# Side-chain swaps in a minibinder against 2-C-methyl-D-erythritol 4-phosphate cytidylyltransferase

The starting design was an 83-residue minibinder built around three helices. It had no reliably predicted placement on its target, 2-C-methyl-D-erythritol 4-phosphate cytidylyltransferase from a Syntrophomonadaceae bacterium.

Target sequence: MDNNLRVVVAAAGSGRRMGSKVKKQYLLLDHKPILSYCIEVLENSPLVEKIIIVAHPQEVEYCKKEIAEKYGYQKVDQVVAGGPERQDSVYEGLKVLGSDTVWAAVQDGARPFLTAELLKNLFEAAVIYGAAIPGIMAGDTLKKIDQEGMVVQTLARSTIAAVQTPQVFDYHKLMSAYERALQDNFHATDDAALYEKYAGPVKVINGDPANIKITHPQDLLWAEAVINARKNHRV

Starting design: DEIDEAIEELKSYLEEFEYMKENGVSKEEAKELFSEFAEAVVEFYEEFGPNLNDEEWEEFSRLVLSAKSIFYEIFEDIYEDEF

Backbone model:
Amino acid sequence: MDNNLRVVVAAAGSGRRMGSKVKKQYLLLDHKPILSYCIEVLENSPLVEKIIIVAHPQEVEYCKKEIAEKYGYQKVDQVVAGGPERQDSVYEGLKVLGSDTVWAAVQDGARPFLTAELLKNLFEAAVIYGAAIPGIMAGDTLKKIDQEGMVVQTLARSTIAAVQTPQVFDYHKLMSAYERALQDNFHATDDAALYEKYAGPVKVINGDPANIKITHPQDLLWAEAVINARKNHRV
Amino acid sequence: DEIDEAIEELKSYLEEFEYMKENGVSKEEAKELFSEFAEAVVEFYEEFGPNLNDEEWEEFSRLVLSAKSIFYEIFEDIYEDEF
Repeated sequence: MDNNLRVVVAAAGSGRRMGSKVKKQYLLLDHKPILSYCIEVLENSPLVEKIIIVAHPQEVEYCKKEIAEKYGYQKVDQVVAGGPERQDSVYEGLKVLGSDTVWAAVQDGARPFLTAELLKNLFEAAVIYGAAIPGIMAGDTLKKIDQEGMVVQTLARSTIAAVQTPQVFDYHKLMSAYERALQDNFHATDDAALYEKYAGPVKVINGDPANIKITHPQDLLWAEAVINARKNHRV
Repeated sequence: DEIDEAIEELKSYLEEFEYMKENGVSKEEAKELFSEFAEAVVEFYEEFGPNLNDEEWEEFSRLVLSAKSIFYEIFEDIYEDEF
């Protein structure tokens, strides 16, 4: 199982909701960029052979220098330019993984709290089921509504997951799903949606409530708390 | 039994967070308590996460999400520093 996973890290987002002069993935948490946290876990994983970072087109050289070179990440093979949307950006990364790829993972660069154990569990599940993603319980009651905004159904929480990354897939099936989605002009918010539509079933395993995506300024305060907590437990 | 005890510890933090929300404690005190909670969450996941049954997993997730929601309410004015 060692050295069988290739990873695309999506870091091409242009969001500035964090109120900073730099993009959120380059903001520092405890003296390291948010983006570096997940890459460090991937770099040190015996499962991971190769990492492709997909950066905003104007940030490719910055990311090469300030992330890959500065921290000496040996498994980062390329930093490539993304597209207009996340789906386009991930596709650019998948195209450069190499046609001999067997297992591919897609990781949001704004999720700094990936753990080695979560990655291992996802990979093992993907080998069994073809595709595996992490999920946590939805926080609020969810309603299905019609076009007029009337409630059609209250959804059972036990059957609903709020999904995270990494998302791990059979590479060729995922690539085929992406190519099919382009032909159909089908757009989705995560990689599993493409896979489930065009390739096959997707297994959800237990995620990690601490594995948040940094999207709002308040997330930085929570992230600082998690970082400090993990320092107390690292050897 | 160990999992039940650890879940009760997490619940005690949630009770303290509710008290802080209702009574308006200092942000420094709130950050300290949330840091302690974050440590408890990290320890709980590392020790018990792989072995949780569905009911335990739901309770753990609910506690973390509830605490996070309260944390965001206490620190709601963060946006004021950006405008």

All structures and binding outcomes were computed, and none was measured. Each round altered the template, the best design up to that point, and was compared with it. Residues belong to the binder unless marked as the target's.

## Round 1: F60Y

For the F60Y variant, predicted affinity rose relative to the starting design. The binder now settled into a defined position, with Y60, on helix 3, lying against target P209 and hydrogen-bonding to target D208. Tyrosine keeps the ring of phenylalanine and adds a hydroxyl, which plausibly suited a loop presenting proline beside an acidic residue. This variant became the template.

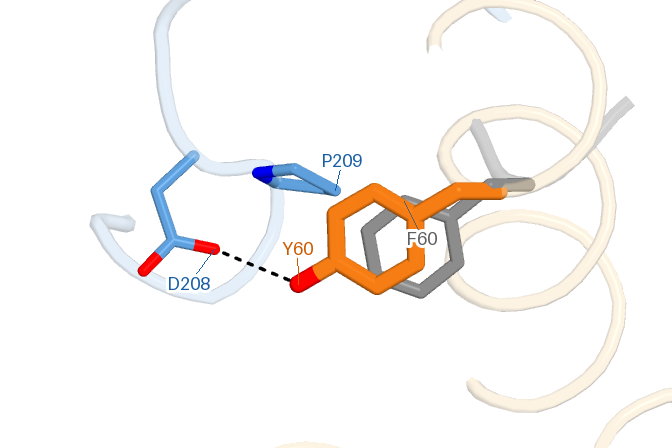
F60Y beside target D208 and P209, with the old side chain gray, the new one orange and target residues blue. Dashes in these pictures mark polar contacts in a single prediction; the text goes by what most predictions agree on, which may be fewer bonds.

## Round 2: I7L

Modelled binding after I7L was about on par with that of the template. Neither side chain at this helix 1 position made consistent contact with the target, which probably explains why one hydrophobic isomer could replace the other. W57 gained a contact with target M137, to no evident benefit. The swap was not kept.

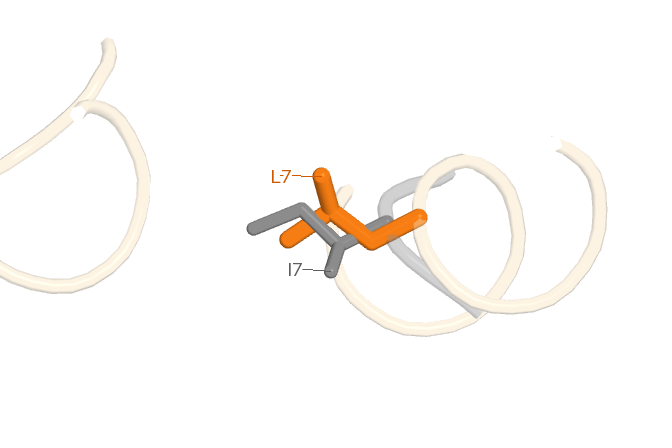
I7L, with no target residue near enough to be drawn.

## Round 3: F34M and K68R

With F34M and K68R together, the binder's predicted hold on the target tightened. On helix 2, F34 had lacked a stable contact, whereas M34 reached target W222. On helix 3, K68 had only grazed target I212, whereas R68 lay against target W222 and hydrogen-bonded to the backbone of target P209. Y79 also met target P217.

Flexible methionine can mould itself to an aromatic ring, and arginine offers both a flat face and hydrogen-bond donors. Either could have helped, but their contributions were not separated. Both entered the template.

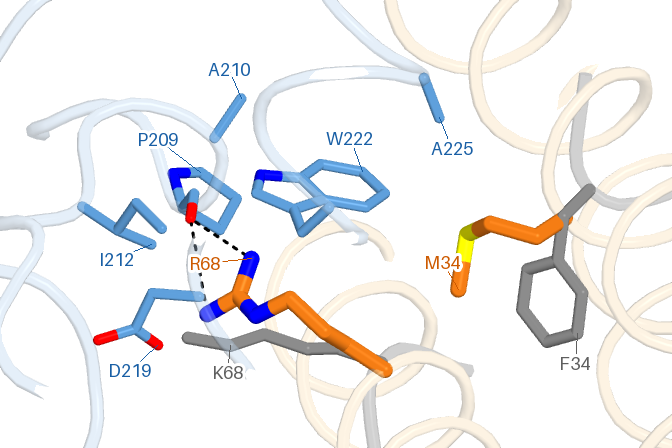
F34M and K68R among target P209, I212, D219 and W222.

## Round 4: F71K

The F71K swap was predicted to hurt binding severely. F71, on helix 3, had rested against target L221, and with lysine there the binder no longer had a dependable placement. A charged, flexible side chain was presumably a poor substitute for a ring covering a hydrophobic residue. F71 was retained.

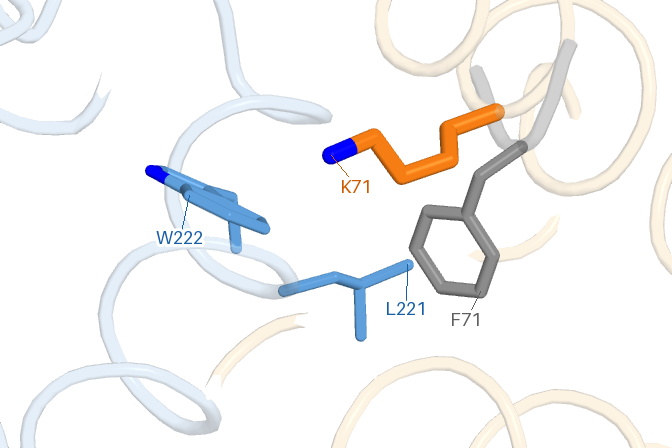
F71K near target L221 and W222.

## Round 5: V64I

For V64I, the computed call was no appreciable difference. V64, on helix 3, had touched target P209 and W222, while I64 kept only the proline contact. F83 gained target L220, but Y72 lost target W222 and Y79 lost target P217. The extra carbon appeared to be tolerated without improving the overall fit, and valine stayed.

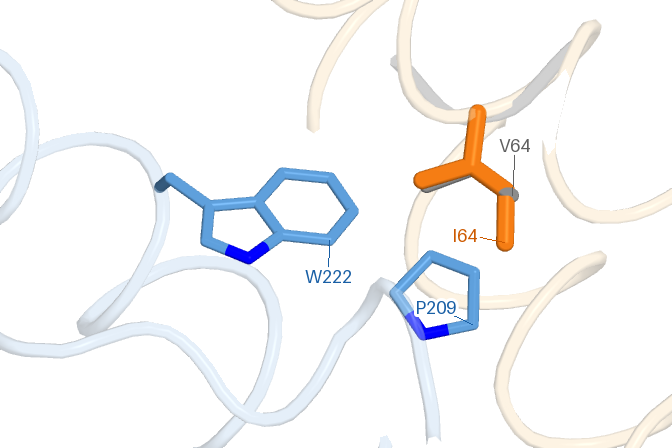
V64I next to target P209 and W222.

## Round 6: Y60W

For the Y60W variant, predicted affinity fell relative to the template. Both rings lay against target P209, and the earlier hydrogen bond from Y60 to target D208 was no longer evident in the template, so the contacts did not explain the decline. Tyrosine's size and hydroxyl may have suited this loop better than either phenylalanine or tryptophan did. Y60 was kept.

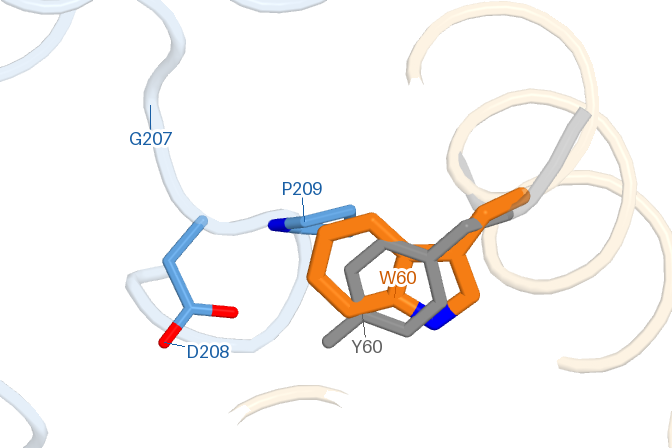
Y60W alongside target G207, D208 and P209.

## Round 7: G49S

Modelled binding after G49S was better than that of the template. G49, in the loop between helices 2 and 3, had made no regular contact, and S49 only brushed target E117. Elsewhere, V41 gained target W222 and W57 lost target G135. So light a touch hardly accounted for the gain; serine may instead have restricted the loop and helped seat the helices. G49S was carried forward.

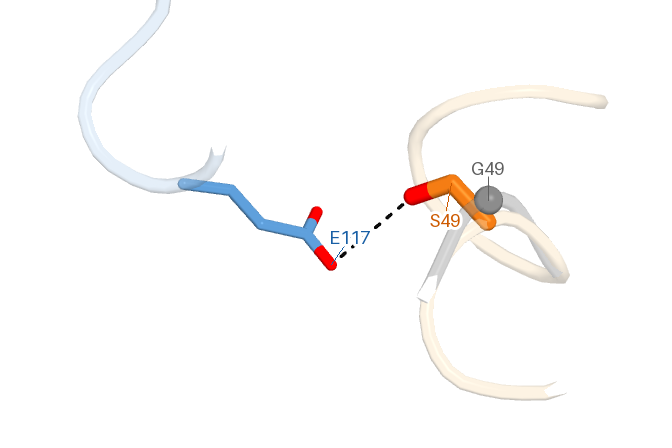
G49S near target E117.

## Round 8: S35T

With S35T, the predicted hold on the target loosened greatly. S35, on helix 2, had no persistent contact, whereas T35 skimmed target A225, N228 and A229. At the same time, V41 lost target W222 and V42 lost target A229. The added methyl group may have nudged helix 2 off the opposing target helix, or the branched side chain may have suited the binder's own helix poorly. Serine was retained.

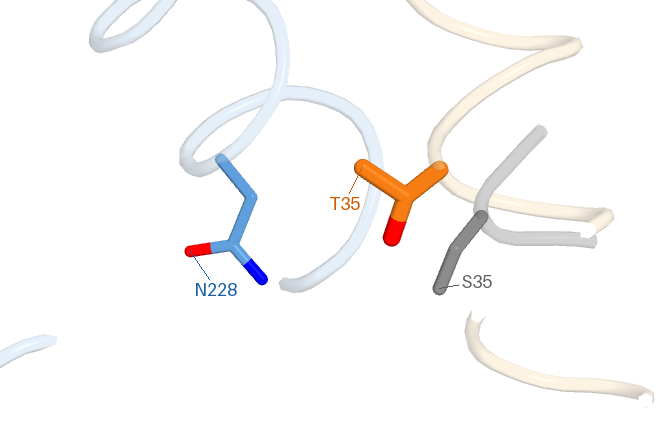
S35T opposite target N228.

## Round 9: L65N

The L65N swap was expected to hurt binding. L65, on helix 3, had made a hydrophobic contact with target I136, while N65 had only marginal contact with that residue and target P209. The shorter, polar amide probably covered the isoleucine less well. The swap was discarded.

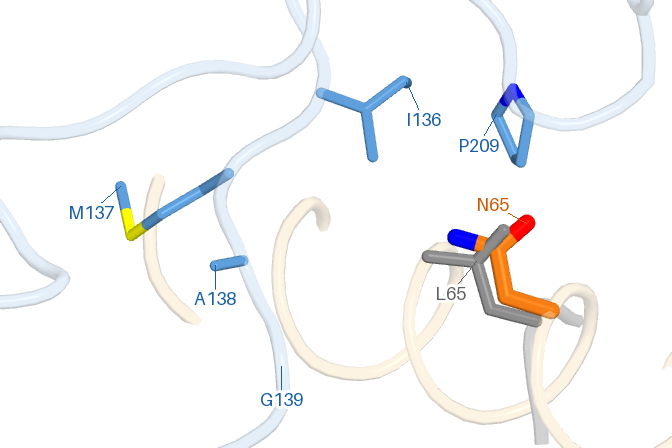
L65N facing target I136 to G139 and P209.

## Round 10: E46R

For E46R, the computed call was essentially no change. E46, on helix 2, had leaned on target H233 and hydrogen-bonded to it, whereas R46 made only glancing contact. Since both losing the bond and reversing the charge were tolerated, this pairing near the target's C-terminus seemed to contribute little. The template kept E46.

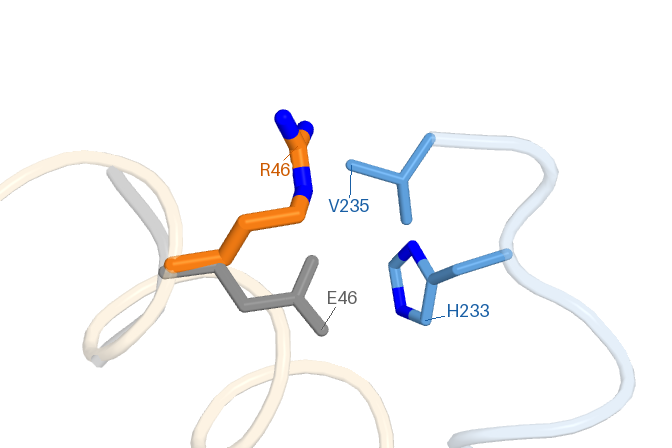
E46R near target H233 and V235.

## Round 11: Y45F

For the Y45F variant, predicted affinity fell sharply. Y45, on helix 2, had hydrogen-bonded to target T115 and nestled against both that residue and target D208. F45 kept only the aspartate contact. Because the swap removed just the hydroxyl, it pointed to that group as an important anchor between these polar residues. Tyrosine remained.

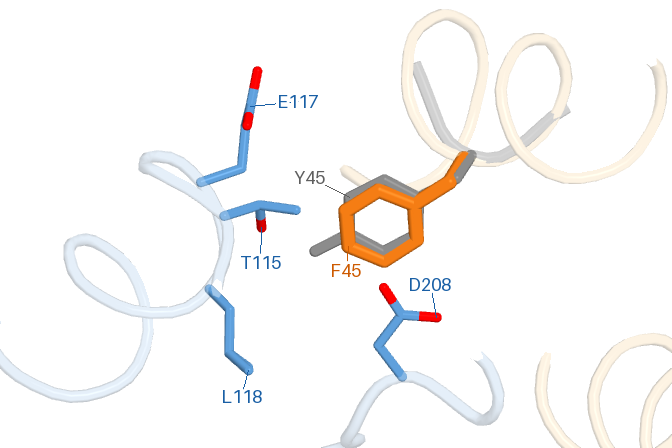
Y45F among target T115, E117, L118 and D208.

## Round 12: V42L

Modelled binding after V42L was far worse than that of the template. V42, on helix 2, had fitted against target A229, R230 and H233, and L42 lost the histidine. E39 also lost its hydrogen bond to target N232, V41 lost target W222, and E46 no longer rested on target H233.

New contacts formed between M34 and target A225, Y45 and target L118, and W57 and target G135, but did not compensate. The longer side chain probably shifted helix 2 within a tight site. The swap was rejected.

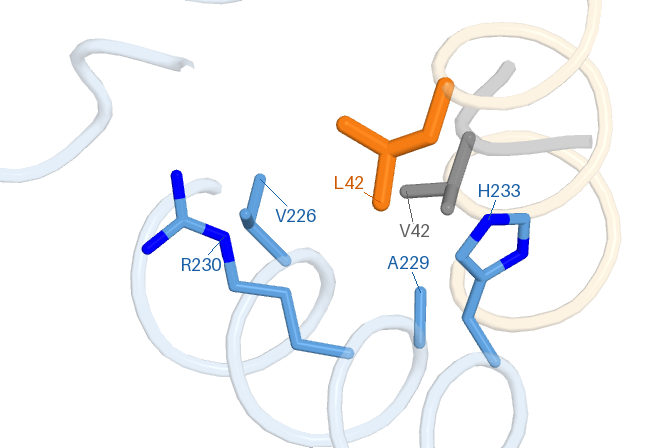
V42L against target V226, A229, R230 and H233.

## Round 13: W57N

With W57N, the binder's predicted hold loosened. W57, on helix 3, had lain against N206 on a target strand. N57 preserved that contact and added a hydrogen bond to the same residue. The broad indole surface was apparently worth more than a bond between amides that water could also satisfy. W57 stayed.

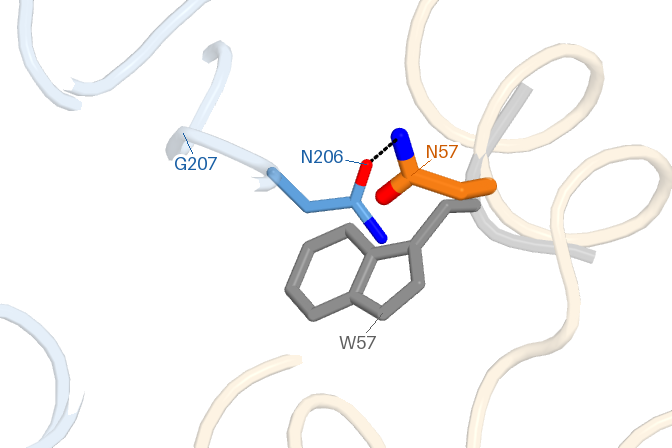
W57N beside target N206 and G207.

## Round 14: V42Q

The V42Q swap was predicted to hurt binding greatly. Where valine had fitted against target A229, R230 and H233, glutamine only skimmed the last two. E39 lost target A229 and its hydrogen bond to target N232, and V41 again lost target W222. M34, Y45 and Y72 gained target A225, L118 and L221, respectively.

Nonpolar leucine and polar glutamine had thus caused similar rearrangements, suggesting that the site depended on valine's compact shape. V42 was kept.

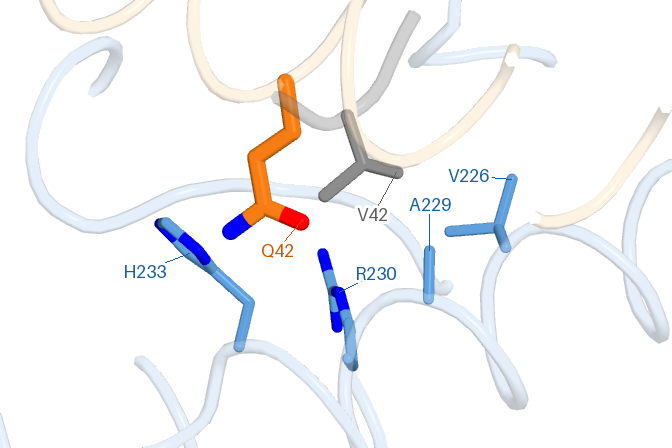
V42Q against target V226, A229, R230 and H233.

## Round 15: Y72S

For Y72S, the computed call was weaker binding. Y72, on helix 3, had covered target Q218 and D219 and hydrogen-bonded to the aspartate, whereas S72 scarcely reached the glutamine. R68 gave up its bond to the target P209 backbone, gaining a salt bridge with target D219 and contact with target I212. M34 gained target L221 as F71 lost it, and V41 lost target W222.

Serine offered a hydroxyl but evidently lacked the reach and surface of tyrosine, and the new salt bridge did not make up the difference. The template was unchanged.

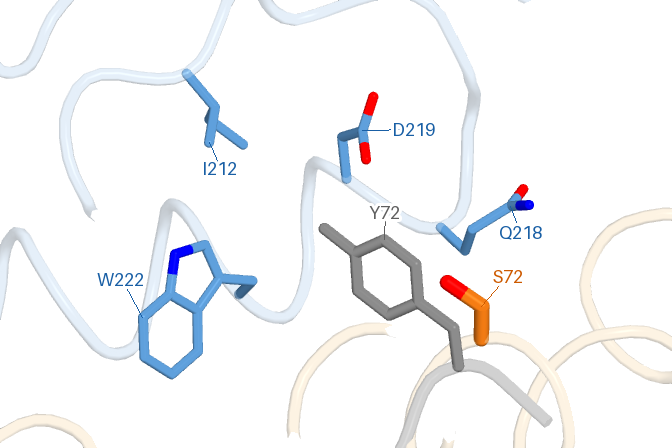
Y72S near target I212, Q218, D219 and W222.

## Round 16: L65Y

For the L65Y variant, predicted affinity fell. Leucine had contacted target I136, but tyrosine lay further along the loop, against target A138 and G139. Together with L65N, this suggested that the position needed an aliphatic side chain sized to meet the isoleucine. L65 was retained.

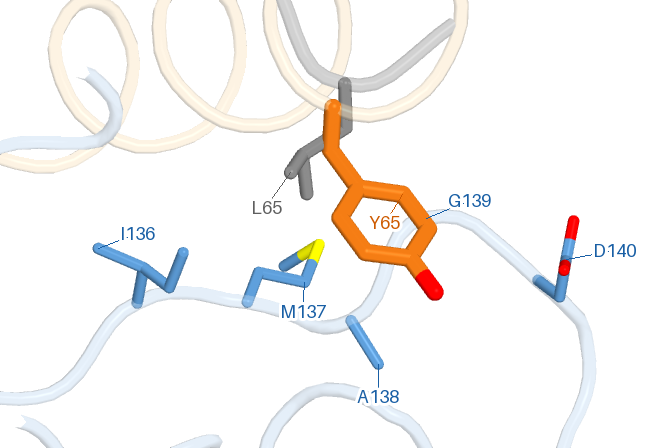
L65Y along the target loop from I136 to D140.

## Round 17: S61V and V64T

Modelled binding after S61V and V64T together was worse than that of the template. On helix 3, S61 had lightly touched target I136, M137 and P209, and V61 made firmer contact with the isoleucine and proline. T64 kept target P209 but lost valine's contact with target W222. Elsewhere, W57 gained target G135 and V42 lost target H233.

A hydroxyl at position 64 may have been unfavorable in these nonpolar surroundings, or V61 may have displaced the helix. The swaps were not tested separately, and neither was kept.

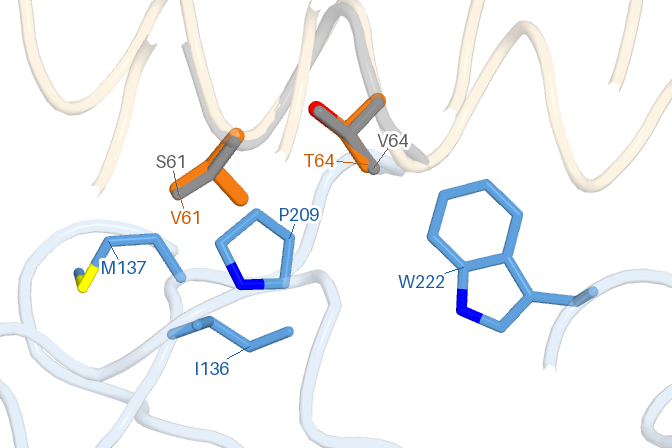
S61V and V64T near target I136, M137, P209 and W222.

## Round 18: S49N

With S49N, the predicted hold on the target loosened. Like serine, asparagine at this loop position only brushed target E117, though it also grazed target N121, and S61 gained contact with target M137. These contacts offered no clear reason for the decline. Serine may have supported a more suitable loop shape than either glycine or asparagine, and it was retained.

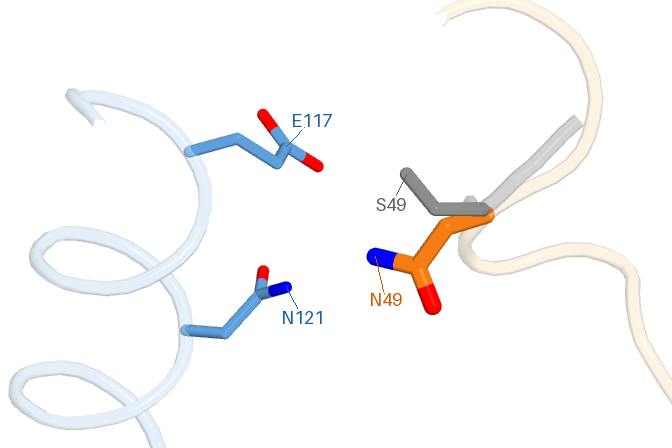
S49N near target E117 and N121.

## Final design

The best design was the template from round 7, carrying F34M, G49S, F60Y and K68R. It was predicted to bind far better than the starting design, with a confidently modelled interface.

Final sequence: DEIDEAIEELKSYLEEFEYMKENGVSKEEAKELMSEFAEAVVEFYEEFSPNLNDEEWEEYSRLVLSARSIFYEIFEDIYEDEF

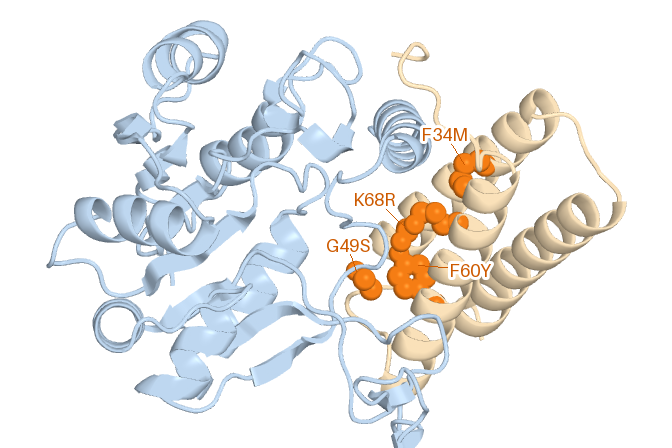
The final complex, with the target pale blue, the binder pale orange and side chains that differ from the start as orange spheres.

## What the predictions favored against this target

Binder helices 2 and 3 carried most of the interface, engaging the target's C-terminal helical region and the loops around its I136 and P209. Target W222 was central, surrounded by M34, F37, V41, V64 and R68, although M34 and R68 were only tested as a pair. F75, I78 and F83 in the binder's tail added hydrophobic contacts that no swap probed.

The predictions most strongly favored an aromatic ring at position 71 against target L221, tyrosine at 45 to hydrogen-bond with target T115, compact valine at 42 and small serine at 35. They also favored tyrosine at 60 against target P209 and at 72 against target D219, tryptophan at 57 against target N206, leucine at 65 against target I136, and serine at loop position 49. The swaps I7L, E46R and V64I made little predicted difference.

The changes to avoid, by these predictions, were extra bulk at positions 35, 42, 60 and 65, a lysine at 71, loss of the hydroxyl at 45, and small polar replacements at 57, 65 and 72. A new hydrogen bond or salt bridge did not compensate for giving up a well-placed aromatic side chain.